Engineer: The target is bacterial ribose-5-phosphate isomerase B: MKIAIGNDHAGTDYKLAIVGLLKSMSIEITNYGTDTIDSVDYADFVHPVATDVHNDDVDFGIIICGSGNGASMTANKHQKVRCALCWTKEIVQLSREHNDANILSIPARFVSLPQALEMVKTFLDTPFEGGRHERRIEKIPCS

The starting binder is this nanobody: DVQLVESGGGLVQPGGSLRLSCAASESLSSFDKMAWYRQGPGEQRELVAVILLSGFTAYADSVKGRFTISRDNAKNMVYLLMSNLRPEDTAVYYCNRNVDGPWGQGTQVTVSS

This is the structural model for those sequences.
Amino acid sequence: MKIAIGNDHAGTDYKLAIVGLLKSMSIEITNYGTDTIDSVDYADFVHPVATDVHNDDVDFGIIICGSGNGASMTANKHQKVRCALCWTKEIVQLSREHNDANILSIPARFVSLPQALEMVKTFLDTPFEGGRHERRIEKIPCS
Amino acid sequence: DVQLVESGGGLVQPGGSLRLSCAASESLSSFDKMAWYRQGPGEQRELVAVILLSGFTAYADSVKGRFTISRDNAKNMVYLLMSNLRPEDTAVYYCNRNVDGPWGQGTQVTVSS
Repeated sequence: MKIAIGNDHAGTDYKLAIVGLLKSMSIEITNYGTDTIDSVDYADFVHPVATDVHNDDVDFGIIICGSGNGASMTANKHQKVRCALCWTKEIVQLSREHNDANILSIPARFVSLPQALEMVKTFLDTPFEGGRHERRIEKIPCS
Repeated sequence: DVQLVESGGGLVQPGGSLRLSCAASESLSSFDKMAWYRQGPGEQRELVAVILLSGFTAYADSVKGRFTISRDNAKNMVYLLMSNLRPEDTAVYYCNRNVDGPWGQGTQVTVSS
């Protein structure tokens, strides 16, 4: 399993912890940063993650920003990306089961770091249900 | 306001060890996370290690296997044990719970032959 991860300055500590969790699970990671706490523009760190997911270069993406809204909007500009902004374990589970979400967006200012780690585990452990959901998600991209 | 006081820095030879301490003005058990950061000469402040209330830890690749973060909630202290130090570990080290601050003055670590 390969995962791309990116964040703005609000998510740097969340990203470090998430990378630590993923390495303990023997997951291959591409970390696009940022790795410092200096203010950055979220799109510069989200686009590389979304590009990797769009190109099937990784299995999933994880993006962490303050509210997660701008990051999620950025990721969803990529035609094959299905980015889910999630703040509970249950929303994460449904984003996988029903929507085949391929990028998890974490709003660092609205979830605790322990919750974020639980959400990541749920995202990776929850399979897509397929069936009727497959036709529905195929309508998401614009022509 | 939470006050954080870093201490334990100094001059050390390459391959040496140091233990940094972080004293907090509020109970650490009220924080879900604590972290160590460092800022080298002319560099941006980077994250070094994080520890959760549960005891979960994570480290930057540059320090993994050499540094150990720990906490003592009874003493209201966070520690960073640094071993096998290298010249590139030279920096001012800070502890914090939140990247937005407030920040203490930090503690200088200098690794020099």

How does it sit, numbering each chain sequentially rather than by an antibody scheme?

Analyst: All structures and binding outcomes here are computed, and none comes from an assay. The binder's CDR2 lies against the target's helices: Val50 meets target Ala17, Leu52 meets Leu113 and Pro114, Phe56 covers Ala17, Leu21 and Leu117, and Ala58 touches Leu16. Binder Lys33, Asp61 and Asp100 form salt bridges with target Asp13, Lys23 and Arg109, respectively. Framework residues hold the target loop from Thr36 to Asp38.

Engineer: What happens with Asp32Leu and Ala58Ile?

Analyst: Predicted affinity decreases sharply. In CDR1, Asp32 hydrogen-bonds to the backbone of target Leu113, which a leucine side chain cannot do. Isoleucine may also crowd target Leu16, where alanine fits. The mutant has no reliable pose, so either explanation is an inference.

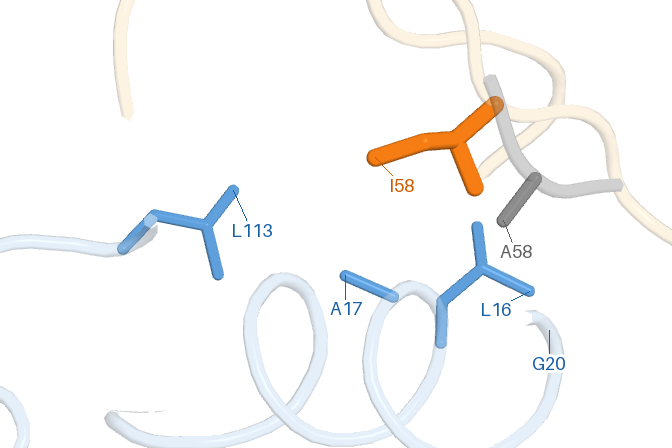
Ala58Ile is shown near target Leu16, Ala17 and Gly20, with the old side chain gray, the new one orange and target residues blue. The close-ups each come from a single predicted structure, whose polar contacts are dashed; the discussion ignores those that don't recur across predictions.

Engineer: How about Lys33Phe with Asp100Tyr?

Analyst: The pair is predicted to be strongly deleterious. Aromatic rings replace the CDR1 and CDR3 charges that pair with target Asp13 and Arg109. Losing those salt bridges without compensation is a plausible cause, but the mutant's placement is uncertain and the edits cannot be separated.

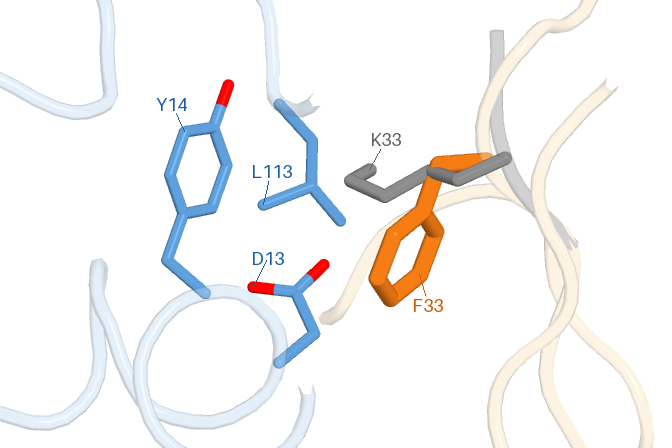
Lys33Phe is shown by target Asp13, Tyr14 and Leu113, with the mutant laid onto the earlier design's pose.

Engineer: And Leu52His with Phe56Met?

Analyst: This mutant is predicted to bind far worse. The original CDR2 residues cover a hydrophobic surface that includes target Leu21, Leu113 and Leu117. Histidine adds polarity, while methionine trades a flat ring for a flexible chain. Either could loosen the packing, though no dependable structure emerges.

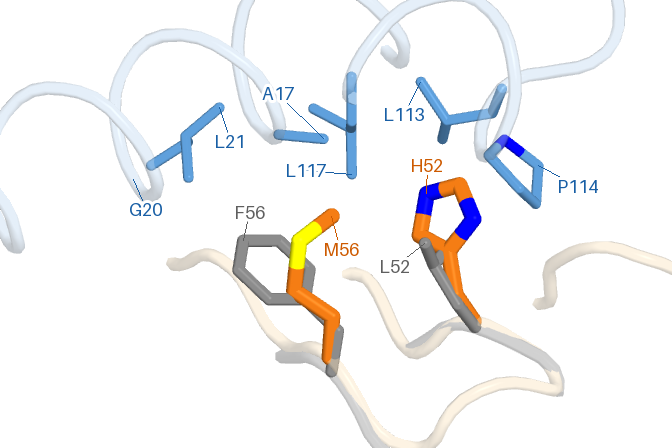
Leu52His and Phe56Met are overlaid on the earlier pose, near target Ala17, Leu21, Leu113 and Leu117.

Engineer: What do Val50Tyr and Leu52Arg do?

Analyst: Predicted affinity falls steeply. Tyrosine may be too large for valine's place against target Ala17, and arginine brings charge to the nonpolar Leu113 and Pro114 of the target. Where the new side chains settle is unresolved.

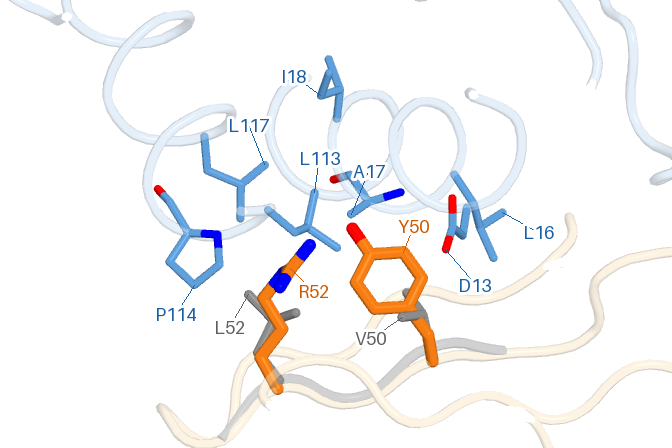
Val50Tyr and Leu52Arg are overlaid on the earlier pose, beside target Leu16, Ala17, Leu113 and Pro114.

Engineer: In CDR3, what about Asn98Ser with Val99Ser?

Analyst: Together they are predicted to be highly deleterious. Position 98 makes no lasting target contact before or after, and Ser99 touches target Ile37 as valine does. Elsewhere, binder Asp32 loses its hydrogen bond to target Leu113. These contacts hardly explain so large a drop, though a change in loop shape might.

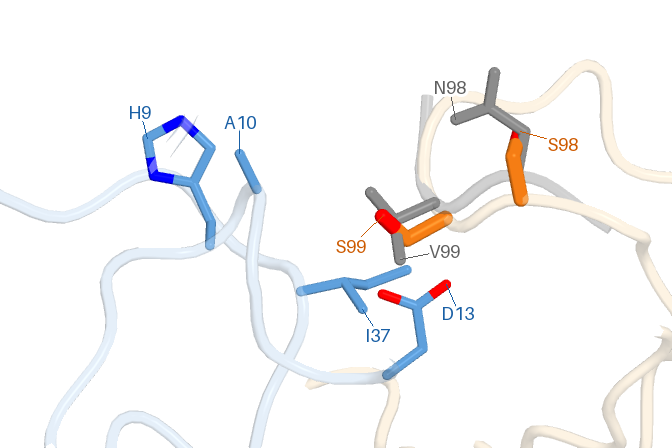
Asn98Ser and Val99Ser appear with target His9, Ala10, Asp13 and Ile37.

Engineer: How does Phe56His with Tyr59Asp fare?

Analyst: It is predicted to bind much worse. Histidine is smaller and more polar than phenylalanine, probably a poor match for target Leu21 and Leu117. Tyr59, also in CDR2, only grazes target Leu16, but a charge there could disturb the binder locally. No trustworthy pose is available to check either idea.

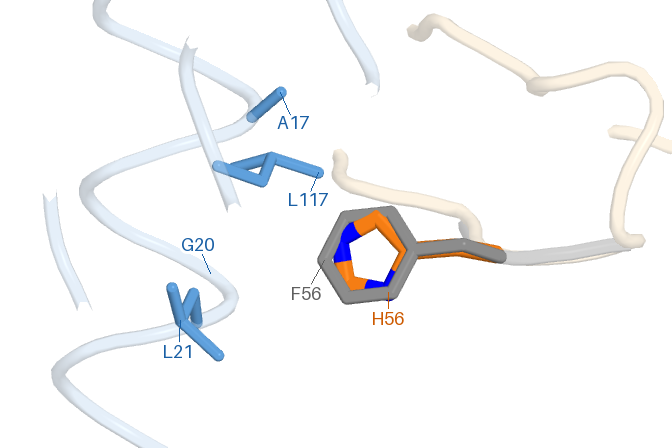
Phe56His is drawn with target Ala17, Gly20, Leu21 and Leu117.

Engineer: And Lys33Asn with Tyr59Leu?

Analyst: Predicted affinity decreases greatly. Asn33 still touches target Leu113 but gives up lysine's salt bridge and packing with target Asp13. Binder Asp32 also loses its hydrogen bond. Leu59 skims target Leu16 just as tyrosine does, so the contacts point toward position 33 without isolating it.

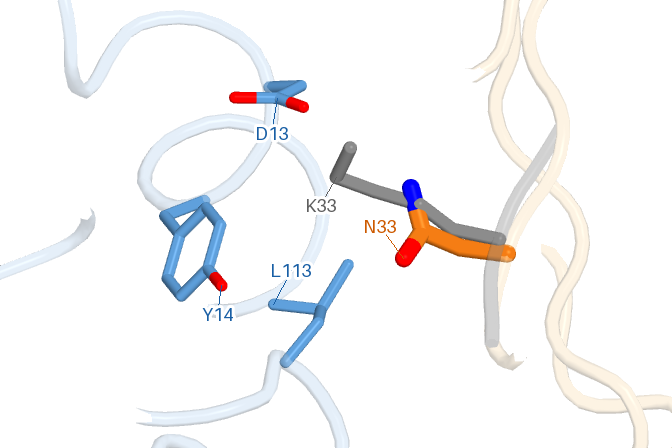
Lys33Asn appears beside target Asp13, Tyr14 and Leu113.

Engineer: What comes of Asp32Ser and Val99His?

Analyst: The combination is predicted to be strongly deleterious. Serine may be too short to reach the backbone of target Leu113, and histidine may fit poorly where valine meets target Ile37. The modelled complex is too uncertain to say which matters.

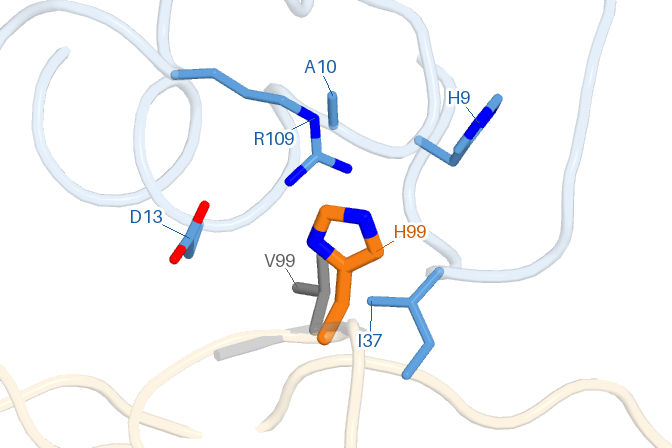
Val99His is shown among target His9, Asp13, Ile37 and Arg109.

Engineer: What about Phe56Trp alone?

Analyst: That mutant is predicted to bind far worse. Tryptophan keeps the contacts with target Ala17, Leu21 and Leu117 and even adds Gly20, so lost contacts are not the explanation. The larger ring may sit awkwardly against the helices. Touching more surface need not mean fitting better.

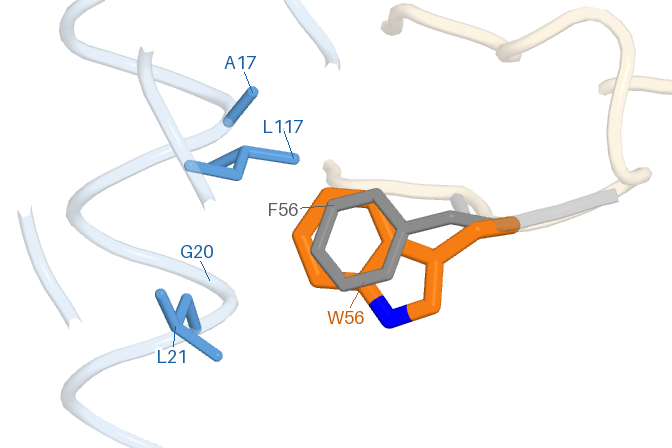
Phe56Trp is drawn against target Ala17, Gly20, Leu21 and Leu117.

Engineer: And Asp100Asn alone?

Analyst: Predicted affinity drops sharply. Asparagine is about the size of aspartate but lacks the charge for a salt bridge with target Arg109, and the binder no longer finds a convincing pose. This suggests that the negative charge itself matters at this CDR3 position.

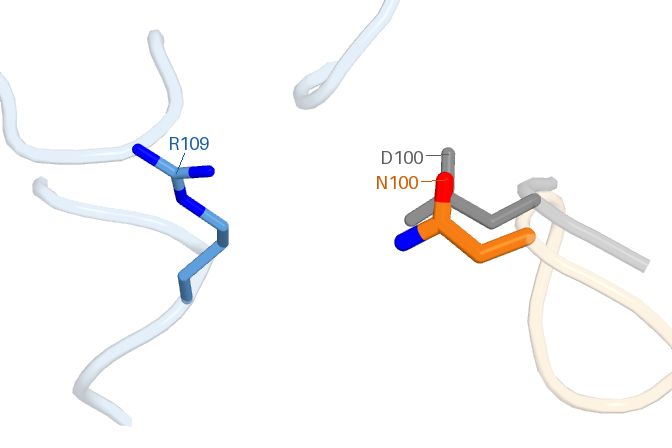
Asp100Asn is shown with target Arg109.

Engineer: What does Lys33Tyr do?

Analyst: It is predicted to be beneficial, and this mutant replaces the starting design as the current lead. Tyr33 exchanges the salt bridge with target Asp13 for a hydrogen bond, while still resting against that residue and target Leu113. Framework Tyr37 now also touches and hydrogen-bonds to target Asp13. This arrangement apparently outweighs losing the charge pair and binder Asp32's hydrogen bond.

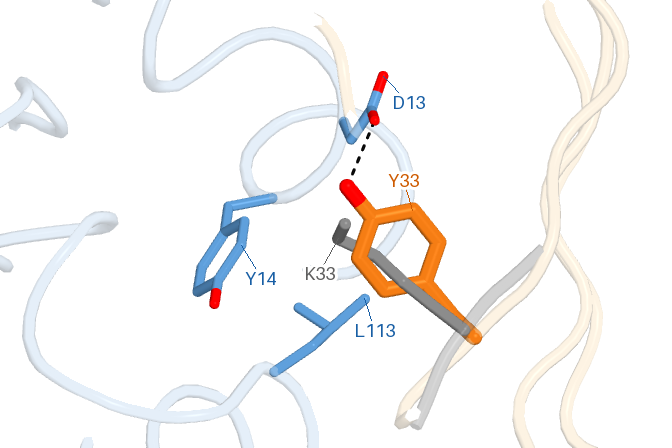
Lys33Tyr appears beside target Asp13, Tyr14 and Leu113.

Engineer: From that lead, how does Tyr33Asn fare?

Analyst: It is predicted to bind much worse. Asparagine retains contact with target Leu113 but not Asp13, and binder Tyr37 lets go of that aspartate too. Asparagine can donate hydrogen bonds, so the likely problem is reach.

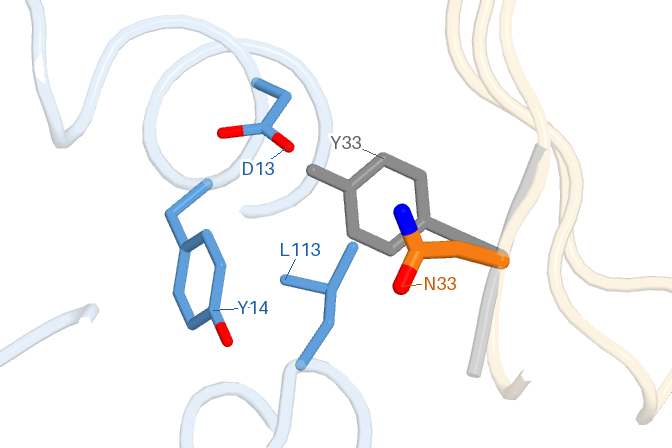
Tyr33Asn is drawn with target Asp13, Tyr14 and Leu113.

Engineer: How about Leu52Val?

Analyst: The edit is predicted to be highly deleterious. Valine meets target Leu113 and Pro114 as leucine does, so the contacts leave the result unexplained. Being shorter and branched nearer the backbone, it may fill the space less snugly.

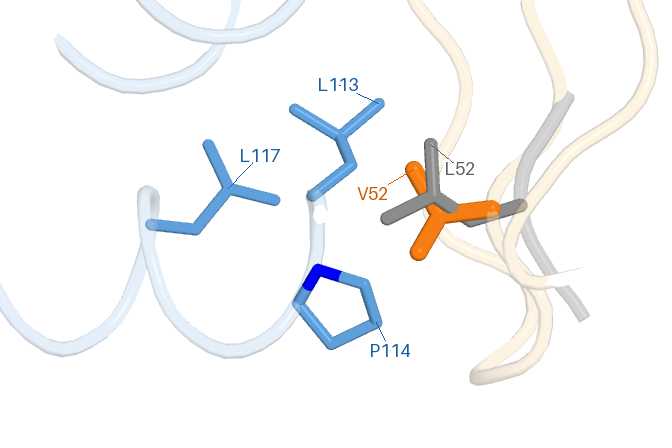
Leu52Val is shown near target Leu113, Pro114 and Leu117.

Engineer: And Leu52Phe with Asp100Trp?

Analyst: Predicted affinity decreases steeply. Tryptophan cannot form the salt bridge with target Arg109, and phenylalanine may crowd target Leu113 and Pro114. The pose is unreliable, and since the lost charge could suffice, this says little about phenylalanine itself.

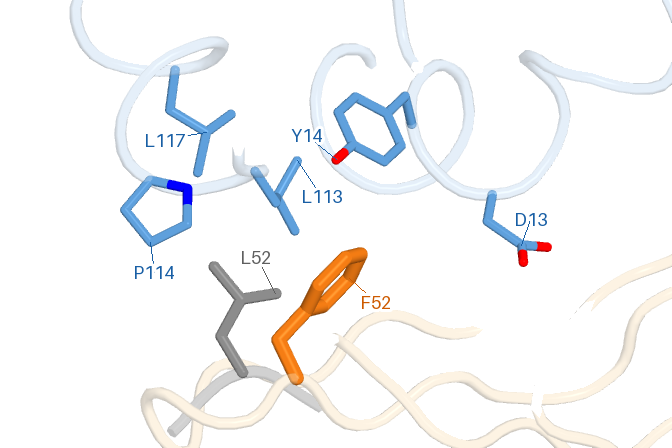
Leu52Phe appears among target Asp13, Leu113, Pro114 and Leu117.

Engineer: What happens with Val50Tyr and Asp100Arg?

Analyst: This mutant is predicted to bind far worse. In the current lead, Val50 nestles against target Leu16 and Ala17, where tyrosine may not fit. Arg100 would put a positive charge opposite target Arg109, turning attraction into repulsion. Without a settled pose, both remain inferences.

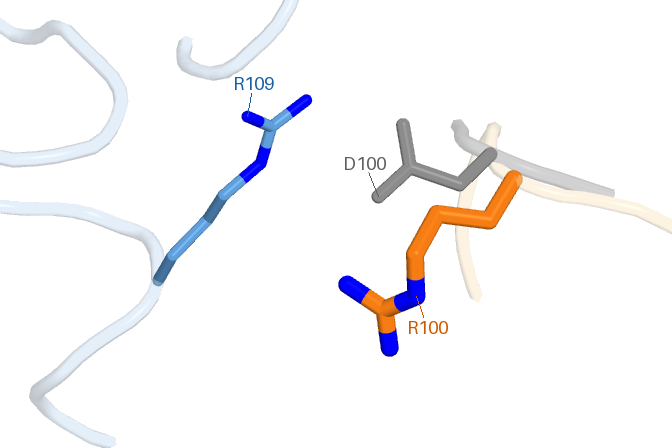
Asp100Arg is shown by target Arg109, with the mutant laid onto the earlier design's pose.

Engineer: How does Tyr33Ala turn out?

Analyst: It is predicted to be strongly deleterious. Alanine loses tyrosine's hydrogen bond and packing with target Asp13 and only brushes target Leu113. Binder Tyr37 loses its hold on the aspartate as well. Like asparagine, alanine seems too short to span the gap that lysine and tyrosine cross.

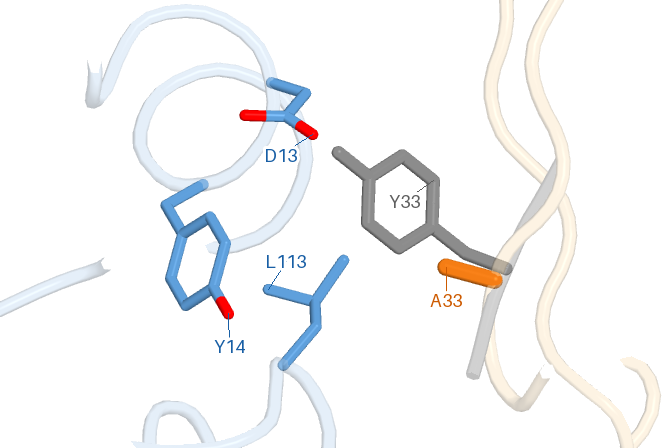
Tyr33Ala is drawn with target Asp13, Tyr14 and Leu113.

Engineer: What about Val99Ser with Asp100Glu?

Analyst: Predicted affinity increases, and both edits join the current lead. Glu100 preserves the salt bridge with target Arg109. Ser99 still touches target Ile37, and a hydrogen bond from its backbone replaces valine's packing against target Asp13. Glutamate's extra length might let CDR3 settle differently, but neither edit can be credited alone. Val99Ser also occurs in the unfavorable pair with Asn98Ser, so its context may matter.

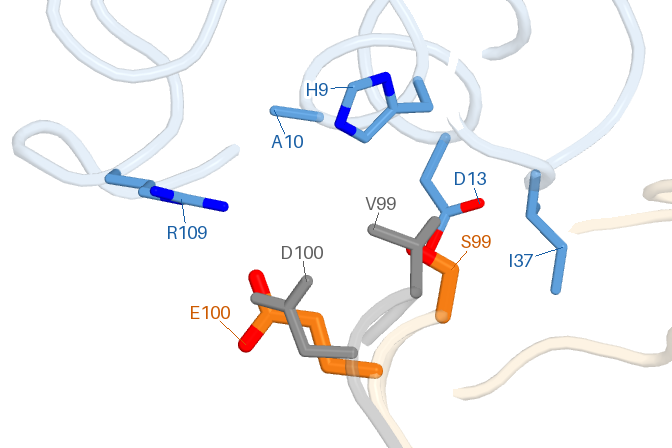
Val99Ser and Asp100Glu appear with target Asp13, Ile37 and Arg109.

Engineer: Which design comes out best overall?

Analyst: The one carrying Lys33Tyr, Val99Ser and Asp100Glu. It is predicted to bind better than the starting design, and its interface is modelled with confidence. Its sequence is: DVQLVESGGGLVQPGGSLRLSCAASESLSSFDYMAWYRQGPGEQRELVAVILLSGFTAYADSVKGRFTISRDNAKNMVYLLMSNLRPEDTAVYYCNRNSEGPWGQGTQVTVSS

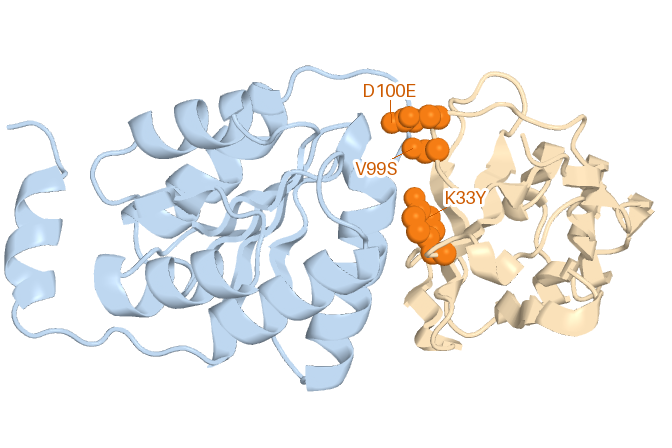
The final complex is shown with the target pale blue, the binder pale orange and the side chains that differ from the start as orange spheres.

Engineer: What does this target want from a binder?

Analyst: The predictions favor a side chain at binder position 33 that reaches target Asp13 and bonds to it, with tyrosine ahead of lysine and supported by binder Tyr37. They also favor an acid at 100, facing target Arg109, and the best version pairs Glu100 with Ser99. Against the target's hydrophobic helices, they favor keeping binder Leu52 and Phe56, probably alongside small nonpolar residues at 50 and 58. Framework Gln44, Arg45 and Trp103 hold the target loop around Ile37, while binder Leu47 and Asp61 meet a helix, though no mutant probes these five.

The things to avoid, by the same predictions, are short side chains at 33, a neutral or positive residue at 100, and changes of size or added polarity at 52 and 56, where even substitutes that keep every contact are predicted to bind far worse.